Designing a minibinder against an actinomycete N-acetyltransferase

The target is an N-acetyltransferase from Actinomycetes, or possibly one domain of it.

Target sequence: MTEIRPVRAADAPRLTGLLAQLGYPGEPGAVAGRLLAVLSSATQQVLIATPAGDSRIDGYVGVERRPPGLEQDERVEITGLVVDSAARRSGVGRALVRAAEQWAVQQGLHTIVVRSNVVRPESHSFYEGIGYRRKSTSHTYRKKV

The starting binder, 65 residues long: SPVDPLKRKFGNRIKEYVLWRSPYSKNTWYVIIILKSGDTYFYKVELKDGKYIPKPLAKAKPKKQ

Structure prediction before any mutation:
């Protein structure tokens, strides 16, 4: 049975390990530093999936309340969804997204957006299978300045 | 212990701490110090010449509800 709870500072070591396993390398302190930023943020949350007894982290979902802009109303964005490879196809991803939706309703918001990488067809099937509809496709351009 | 210099620095203000070893170096640890106030500090601690040397990396205040 998957339990969902808010992230804690004590989760930093397990989250660092999970991200390294999944090919998100980097300075181990960077994850903990970003976690501290989330813990102090009024507009961000990270929700953790664990088995009963909190014995491990099976995944997490990041969410952020995004302010309105000229082209979009206020909304909640799923900023990241990570599921441990050993926990995939066990309903953990669905449980995490459902928790993100509940968080959005608690914020008084009913629009949720997520940006999914088009090169990962399993992500497309996953989101459509739980009721999300694709709205657009775009490229990301990046430059260091 | 790698947390000892931080225990000396913060004293009885510490509510709890999280300590873990860097996966990249035997002589490097990371510590999160959570104070009774809710203020939270993140350190890297290195063992150099028999001494644990902390370096602050980040801090945060508690999130309001």
């Amino acid at each position: 049975m998957t339990e969902i709870r808010p992230v804690r500072a004590a989760d930093a070591p397990r989250l660092t390990g999970l991200l390294a396993q999944l090919g998100y390398p980097g300075e181990p302190g960077a994850v903990a530093g970003r976690l501290l930023a989330v813990l102090s943020s009024a507009t961000q949350q990270v929700l953790i999936a664990t088995p009963a007894g909190d014995s491990r982290i099976d995944g997490y979902v990041g969410v952020e309340r995004r302010p309105p802009g000229l082209e979009q109303d206020e909304r909640v964005e799923i900023t990241g969804l990570v599921v441990d490879s050993a926990a995939r196809r066990s309903g953990v991803g669905r449980a995490l997204v459902r928790a993100a939706e509940q968080w959005a309703v608690q914020q008084g918001l009913h629009t949720i957006v997520v940006r999914s990488n088009v090169v990962r067809p399993e992500s497309h099937s996953f989101y459509e299978g739980i009721g999300y509809r694709r709205k657009s496709t775009s490229h990301t351009y990046r430059k260091k300045v | 212990s790698p947390v000892d210099p931080l225990k000396r620095k913060f004293g009885n203000r510490i509510k709890e701490y999280v300590l873990w070893r860097s996966p990249y170096s035997k002589n490097t640890w990371y510590v999160i110090i959570i104070l009774k106030s809710g203020d939270t500090y993140f350190y890297k601690v290195e063992l150099k010449d028999g001494k644990y040397i902390p370096k602050p990396l980040a801090k945060a205040k508690p999130k309001k509800q």

The site on the target spans a helix carrying A9, A10, A12, P13, T16 and A20, a loop that includes Y24 and G26 through G29, and a second helix carrying A32, G33, L36 and V38 through S40. Just beyond lie S41, A42 and the strand residues Q44 and Q45. The binder faces this surface with four strands and their adjoining loops. All structures and binding effects described here are computational predictions, not laboratory measurements.

1. The first variant changes the binder from W to V at position 20 and from T to Y at position 40. W20, on the first strand, rests against target A12, P13 and A32, while T40, on the third, touches target L36. The mutant is predicted to bind less avidly than the starting design, which is kept. It cannot be placed reliably on the target, so its contacts are unknown. Losing a broad ring that spans both helices may be costly, but the tyrosine could also be responsible.

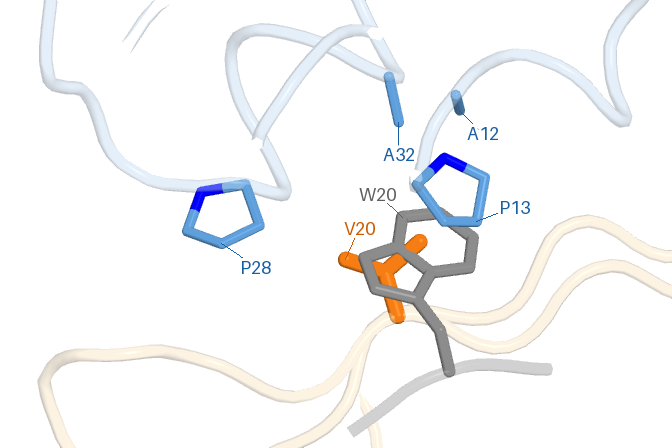
W to V at binder position 20, with the old side chain in gray, the new one in orange, and target A12, P13, P28 and A32 in blue. Throughout, dashed lines are the polar contacts of just the one model drawn; the text follows the consensus of the predictions, so the two can differ.

2. Next come W to F at position 20 and K to L at position 59. W20 bridges the target helices, whereas K59, on the fourth strand, only grazes target L36. Predicted affinity worsens, and both mutations are dropped. No dependable complex emerges. Perhaps a smaller aromatic ring cannot stand in for tryptophan, although the leucine's effect cannot be separated out.

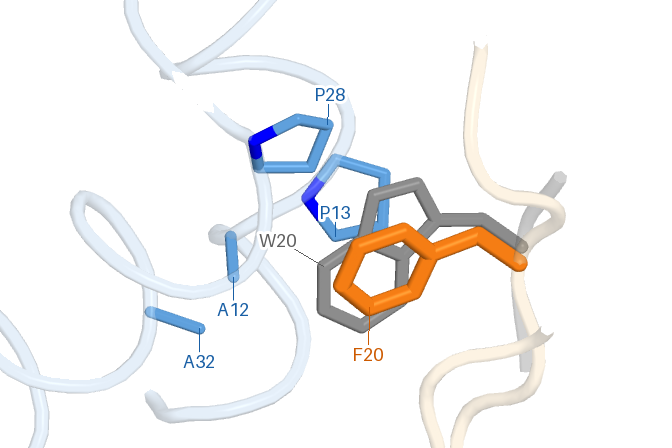
W to F at binder position 20, beside target A12, P13, P28 and A32.

3. This variant changes K to P at position 61, a binder loop residue that brushes target S40. It is expected to bind on par with the starting design and is not carried forward. The proline settles against S40, while binder Y30 loses its hydrogen bond to target E27. These changes may offset each other, or both may matter little.

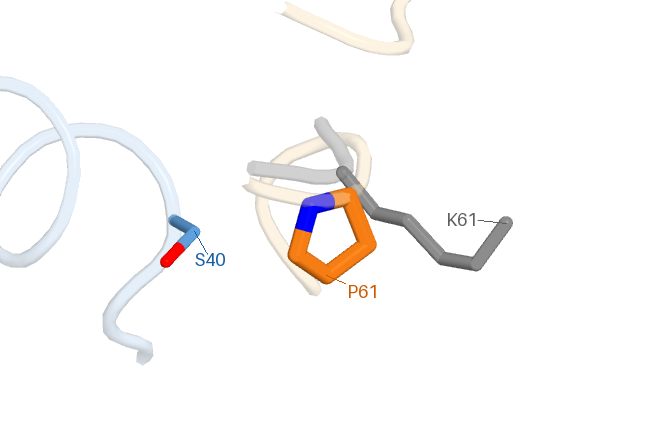
K to P at binder position 61, with target S40.

4. Here V to S at position 18 accompanies Y to F at position 24. Binder V18, on the first strand, contacts target A10 and P13, and binder Y24 leans on target P28 from a loop. In the predictions, this variant performs worse than the starting design and is set aside. Its placement is uncertain. Serine would bring a hydroxyl to a nonpolar patch, and phenylalanine removes a potential hydrogen-bonding group, so either could contribute.

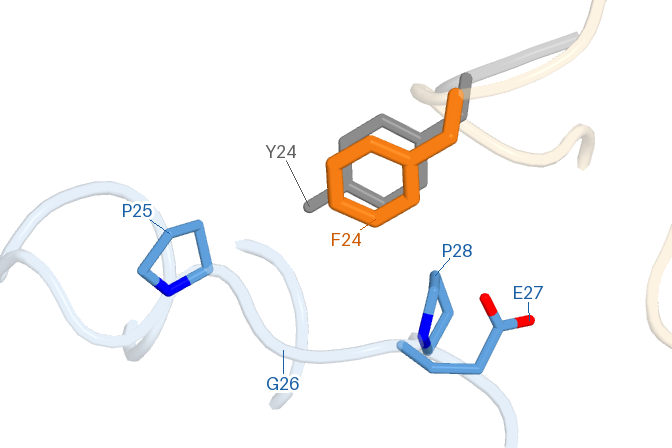
Y to F at binder position 24, near target P25, G26, E27 and P28.

5. The mutations are V to W at position 18 and T to F at position 40, replacing the valine against target A10 and P13 and the threonine against target L36. The computed result is a loss in binding, so the starting design stays. There is no trustworthy arrangement to inspect, but large, rigid rings may crowd the space between the binder's strands and the target's helices.

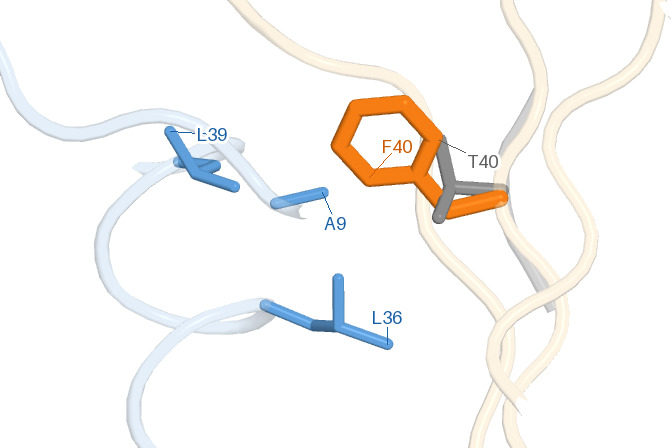
T to F at binder position 40, with target A9, L36 and L39.

6. This variant changes P to M at position 23, where the binder's loop touches target P28. By prediction, the mutant should bind about as well as the starting design, and it is not retained. Methionine contacts target T16 and A20 instead, and the hydrogen bond from binder Y30 to target E27 disappears. The longer side chain seems to trade one patch for another without net benefit.

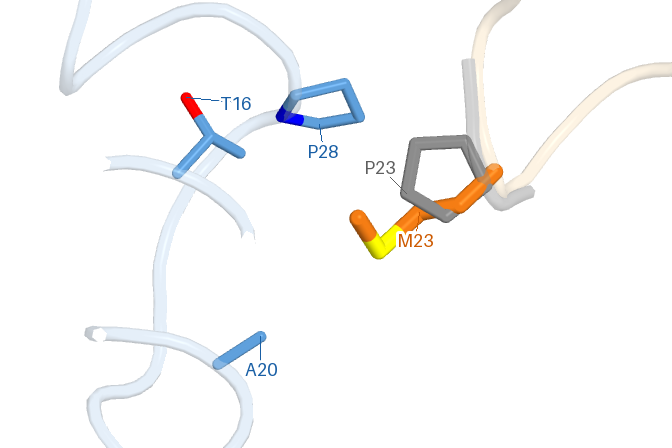
P to M at binder position 23, with target T16, A20 and P28.

7. Now S to P at position 22 is paired with Y to T at position 30. The loop residue S22 has no consistent target contact, while Y30, on the second strand, hydrogen-bonds to target E27 and covers P28 and G29. Modelled affinity falls below that of the starting design, and neither mutation is kept. The geometry of the complex is unresolved. Threonine may offer too little nonpolar surface, or proline may distort the binder's loop.

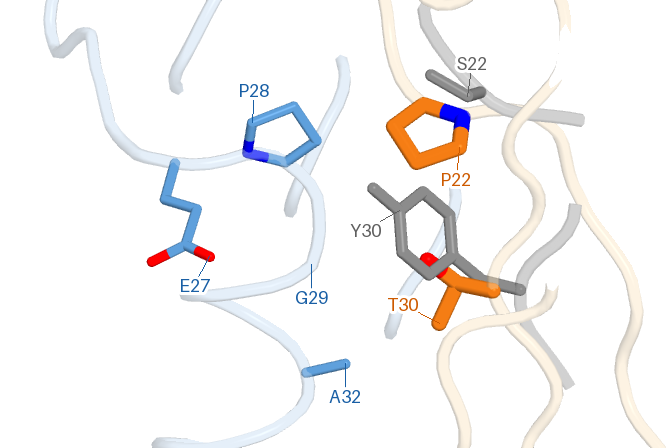
Y to T at binder position 30 and S to P at position 22, with target E27, P28, G29 and A32.

8. On the fourth strand, the variant carries A to V at position 58 and A to E at position 60. A58 lightly touches target G33 and L36, and A60 sits against L36. It is predicted to be a poorer binder than the starting design, so both alanines stay. No reliable binding mode is found. A carboxylate beside leucine could be costly to strip of water, and the branched valine may lack room.

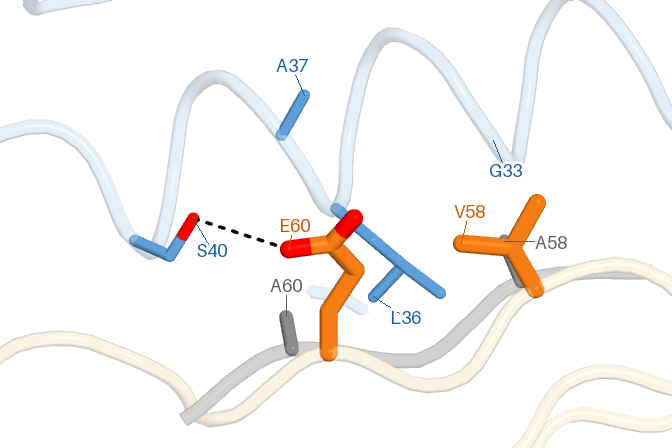
A to E at binder position 60 and A to V at position 58, facing target G33, L36, A37 and S40.

9. The next pair is W to Y at position 20 and F to H at position 42. W20 covers target A12, P13 and A32, and F42, on the third strand, covers target G29, A32 and G33. The variant's computed performance is worse than the starting design's, and it is discarded. Its contacts cannot be assigned with confidence. Both replacements are smaller and more polar, which may suit this alanine-rich surface poorly.

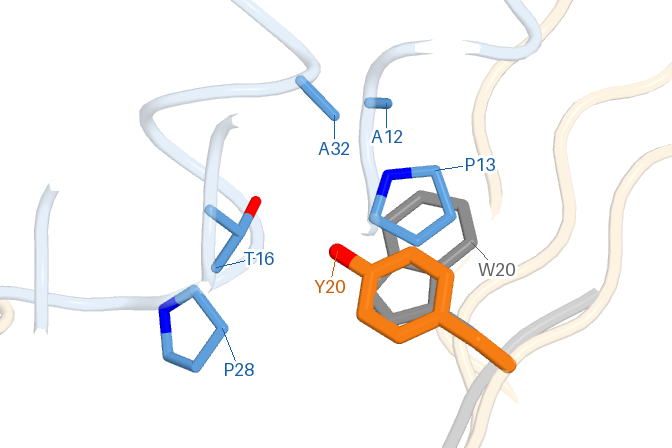
W to Y at binder position 20, laid onto the starting design's pose, with target A12, P13, T16, P28 and A32.

10. A single mutation, T to L at position 40, replaces the threonine that touches target L36. The predicted result is a large gain in binding, and this becomes the best design so far. L40 contacts target A9, L36 and L39, and binder K63 gains a backbone-to-backbone hydrogen bond with L39. Meanwhile binder P23 leaves target P28, binder I32 leaves target A9, and binder Y30 loses its hydrogen bond to target E27. Leucine probably fills a nonpolar space between the helices better than the shorter, polar threonine. The aromatic residues tried here may have been too bulky, though each came with another mutation.

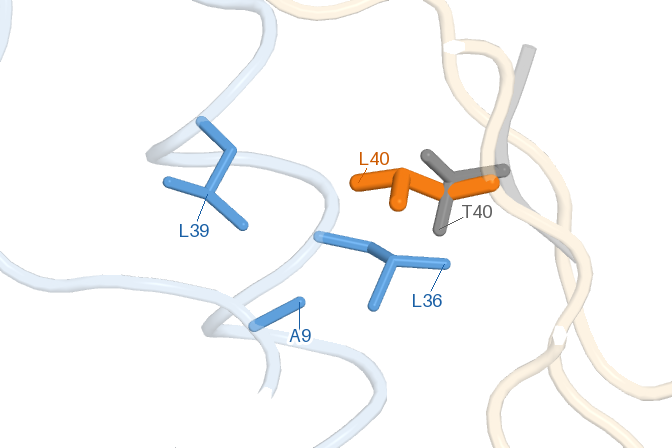
T to L at binder position 40, among target A9, L36 and L39.

11. With L40 in place, this variant adds F to Y at position 42 and Q to R at position 65. F42 lies against target G29, A32 and G33, and the terminal Q65 touches target P6. The mutant is expected to bind much as the best design so far does, and is not adopted. Y42 keeps the ring's contacts and hydrogen-bonds to the backbone of G29, while R65 finds no lasting partner. The new bond may only repay the cost of taking its hydroxyl out of water, or the mutations may cancel.

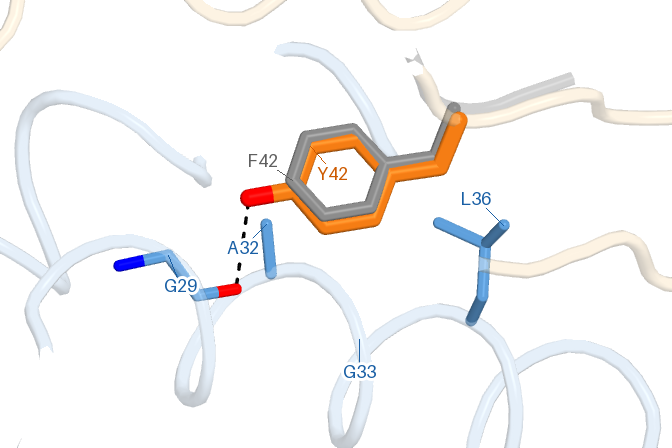
F to Y at binder position 42, with target G29, A32, G33 and L36.

12. The mutations are Y to I at position 30, which faces target P28 and G29, and F to L at position 42, which faces target G29, A32 and G33. Predicted affinity improves, and both join L40 in the best design so far. I30 preserves the tyrosine's packing partners, while L42 retains only A32. Binder P23 now reaches target T16 and A20, binder Y24 also meets A20, and binder I34 leaves target A9. Smaller nonpolar side chains may let the binder's loop settle nearer the first helix, though neither mutation can be credited alone.

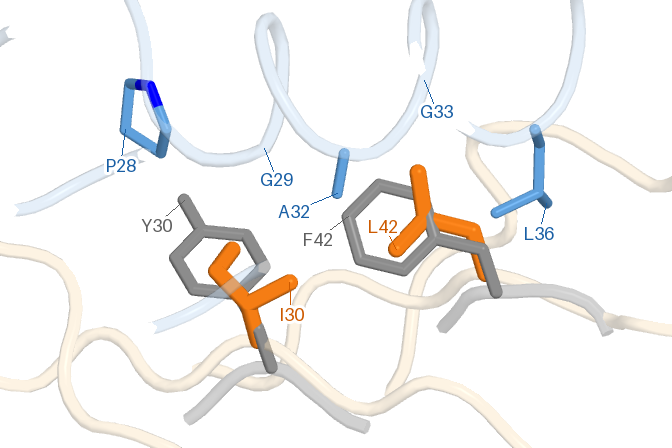
F to L at binder position 42 and Y to I at position 30, with target P28, G29, A32, G33 and L36.

13. This variant combines V to L at position 18 with P to I at position 23. V18 touches target A10 and P13, and P23 touches target T16 and A20. It is predicted to be a better binder than the best design so far, and both mutations are carried forward. L18 contacts A9 and A10, I23 keeps T16, and binder K44 meets target P28. Binder Y24 loses its contact with target A20 and a hydrogen bond to the backbone of target Y24, and binder I32 parts from target L36. Leucine's reach may improve the fit, but these mixed changes do not clearly explain the gain.

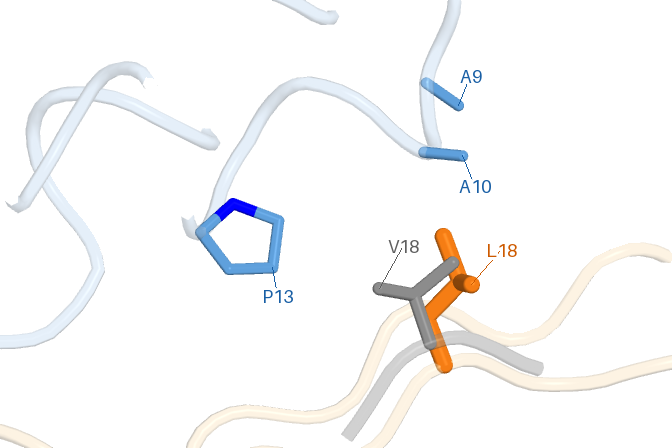
V to L at binder position 18, beside target A9, A10 and P13.

14. Next are S to A at position 22 and K to E at position 63. S22 only skims target P28. K63, in the binder's tail, hydrogen-bonds to the backbone of target V38, S41 and Q44, rests on S41, and pairs its own backbone with that of target L39. The variant performs worse in the predictions than the best design so far and is dropped. E63 keeps the L39 bond and touches target S40, S41 and A42, but the other hydrogen bonds vanish. A22 meets P28, while binder Y24 loses target G26, E27 and P28. Lysine can donate hydrogen bonds to backbone carbonyls and glutamate cannot, a plausible cause, although the changes around position 22 may contribute.

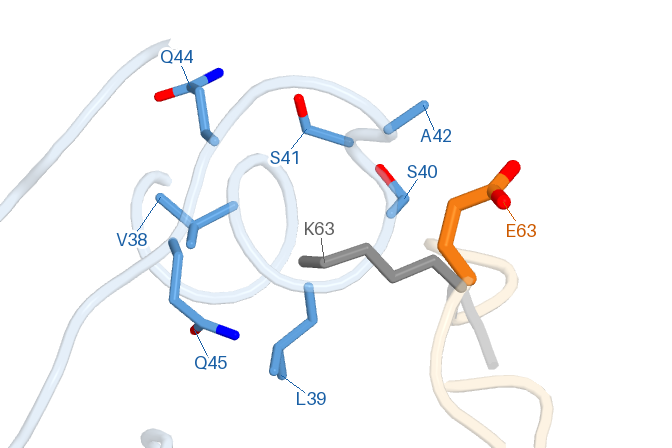
K to E at binder position 63, with target V38 through A42, Q44 and Q45.

15. Here W to L at position 20 comes with T to V at position 28. W20 still contacts target A12, P13 and A32, and binder T28, on the second strand, touches target P28. The mutant is predicted to bind far less avidly than the best design so far and is rejected. L20 contacts P13 and P28, and V28 has no persistent contact. Binder S22 gains a hydrogen bond to target E27, and binder I32 and L40 pick up target A32 and A9, respectively. However, binder L18, I23 and Y24 lose target A9, T16 and G26, respectively. This rearrangement suggests that tryptophan helps seat the whole interface, though the valine may share the blame.

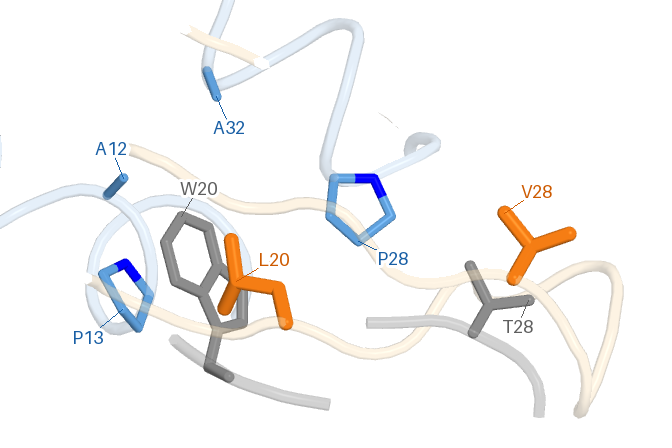
W to L at binder position 20 and T to V at position 28, with target A12, P13, P28 and A32.

16. The variant changes L to F at position 18 and L to S at position 57. L18 lies against target A9 and A10, and L57, on the fourth strand, against target G29. Computed affinity worsens relative to the best design so far, so both leucines stay. F18 keeps only A10 and S57 makes no stable contact, although binder I32 gains target L36 and binder L40 gains target L39. The ring may fit the helix less well, and serine probably leaves G29 less covered.

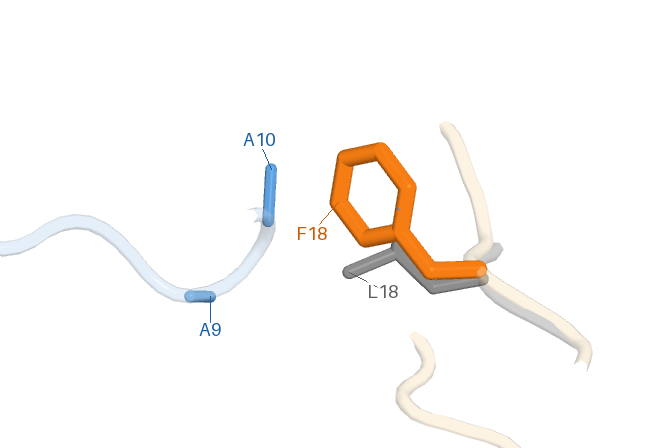
L to F at binder position 18, beside target A9 and A10.

The best design overall is variant 13, which has a confidently modelled interface and is predicted to bind far better than the start. It carries V to L at position 18, P to I at position 23, Y to I at position 30, T to L at position 40 and F to L at position 42.

Final sequence: SPVDPLKRKFGNRIKEYLLWRSIYSKNTWIVIIILKSGDLYLYKVELKDGKYIPKPLAKAKPKKQ

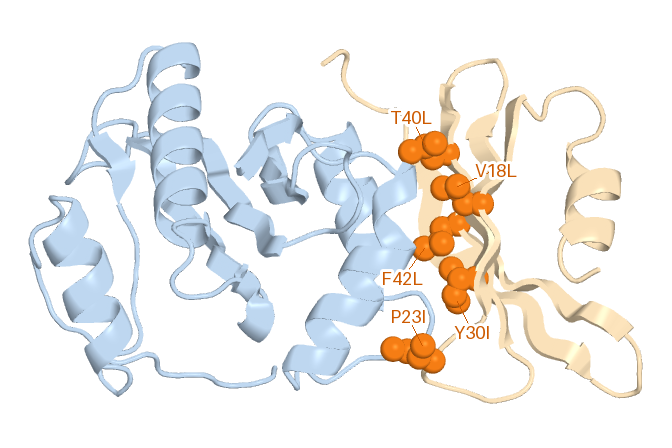
The final complex, with the target in pale blue, the binder in pale orange, and side chains that differ from the start as orange spheres.

For this target, the predictions favor a tryptophan surrounded by medium-sized aliphatic side chains. Binder W20 spans target A12, P13 and A32, and every variant replacing it fares worse, though always with a second mutation present. Leucine at binder position 40, against target L36, has the clearest individual support. Paired mutations support leucine at 18 against target A9 and A10, isoleucine at 23 against T16, isoleucine at 30 against P28 and G29, and leucine at 42 against A32.

Around this core, the predictions favor keeping binder Y24 along the target loop, L57 against target G29, a small A60 against target L36, and K63 as a hydrogen-bond donor to the target backbone where the second helix ends. With the caution that paired mutations require, they argue against aromatic rings at binder positions 18 and 40, small polar residues at 18, 30 and 57, histidine at 42, and glutamate at 60 or 63.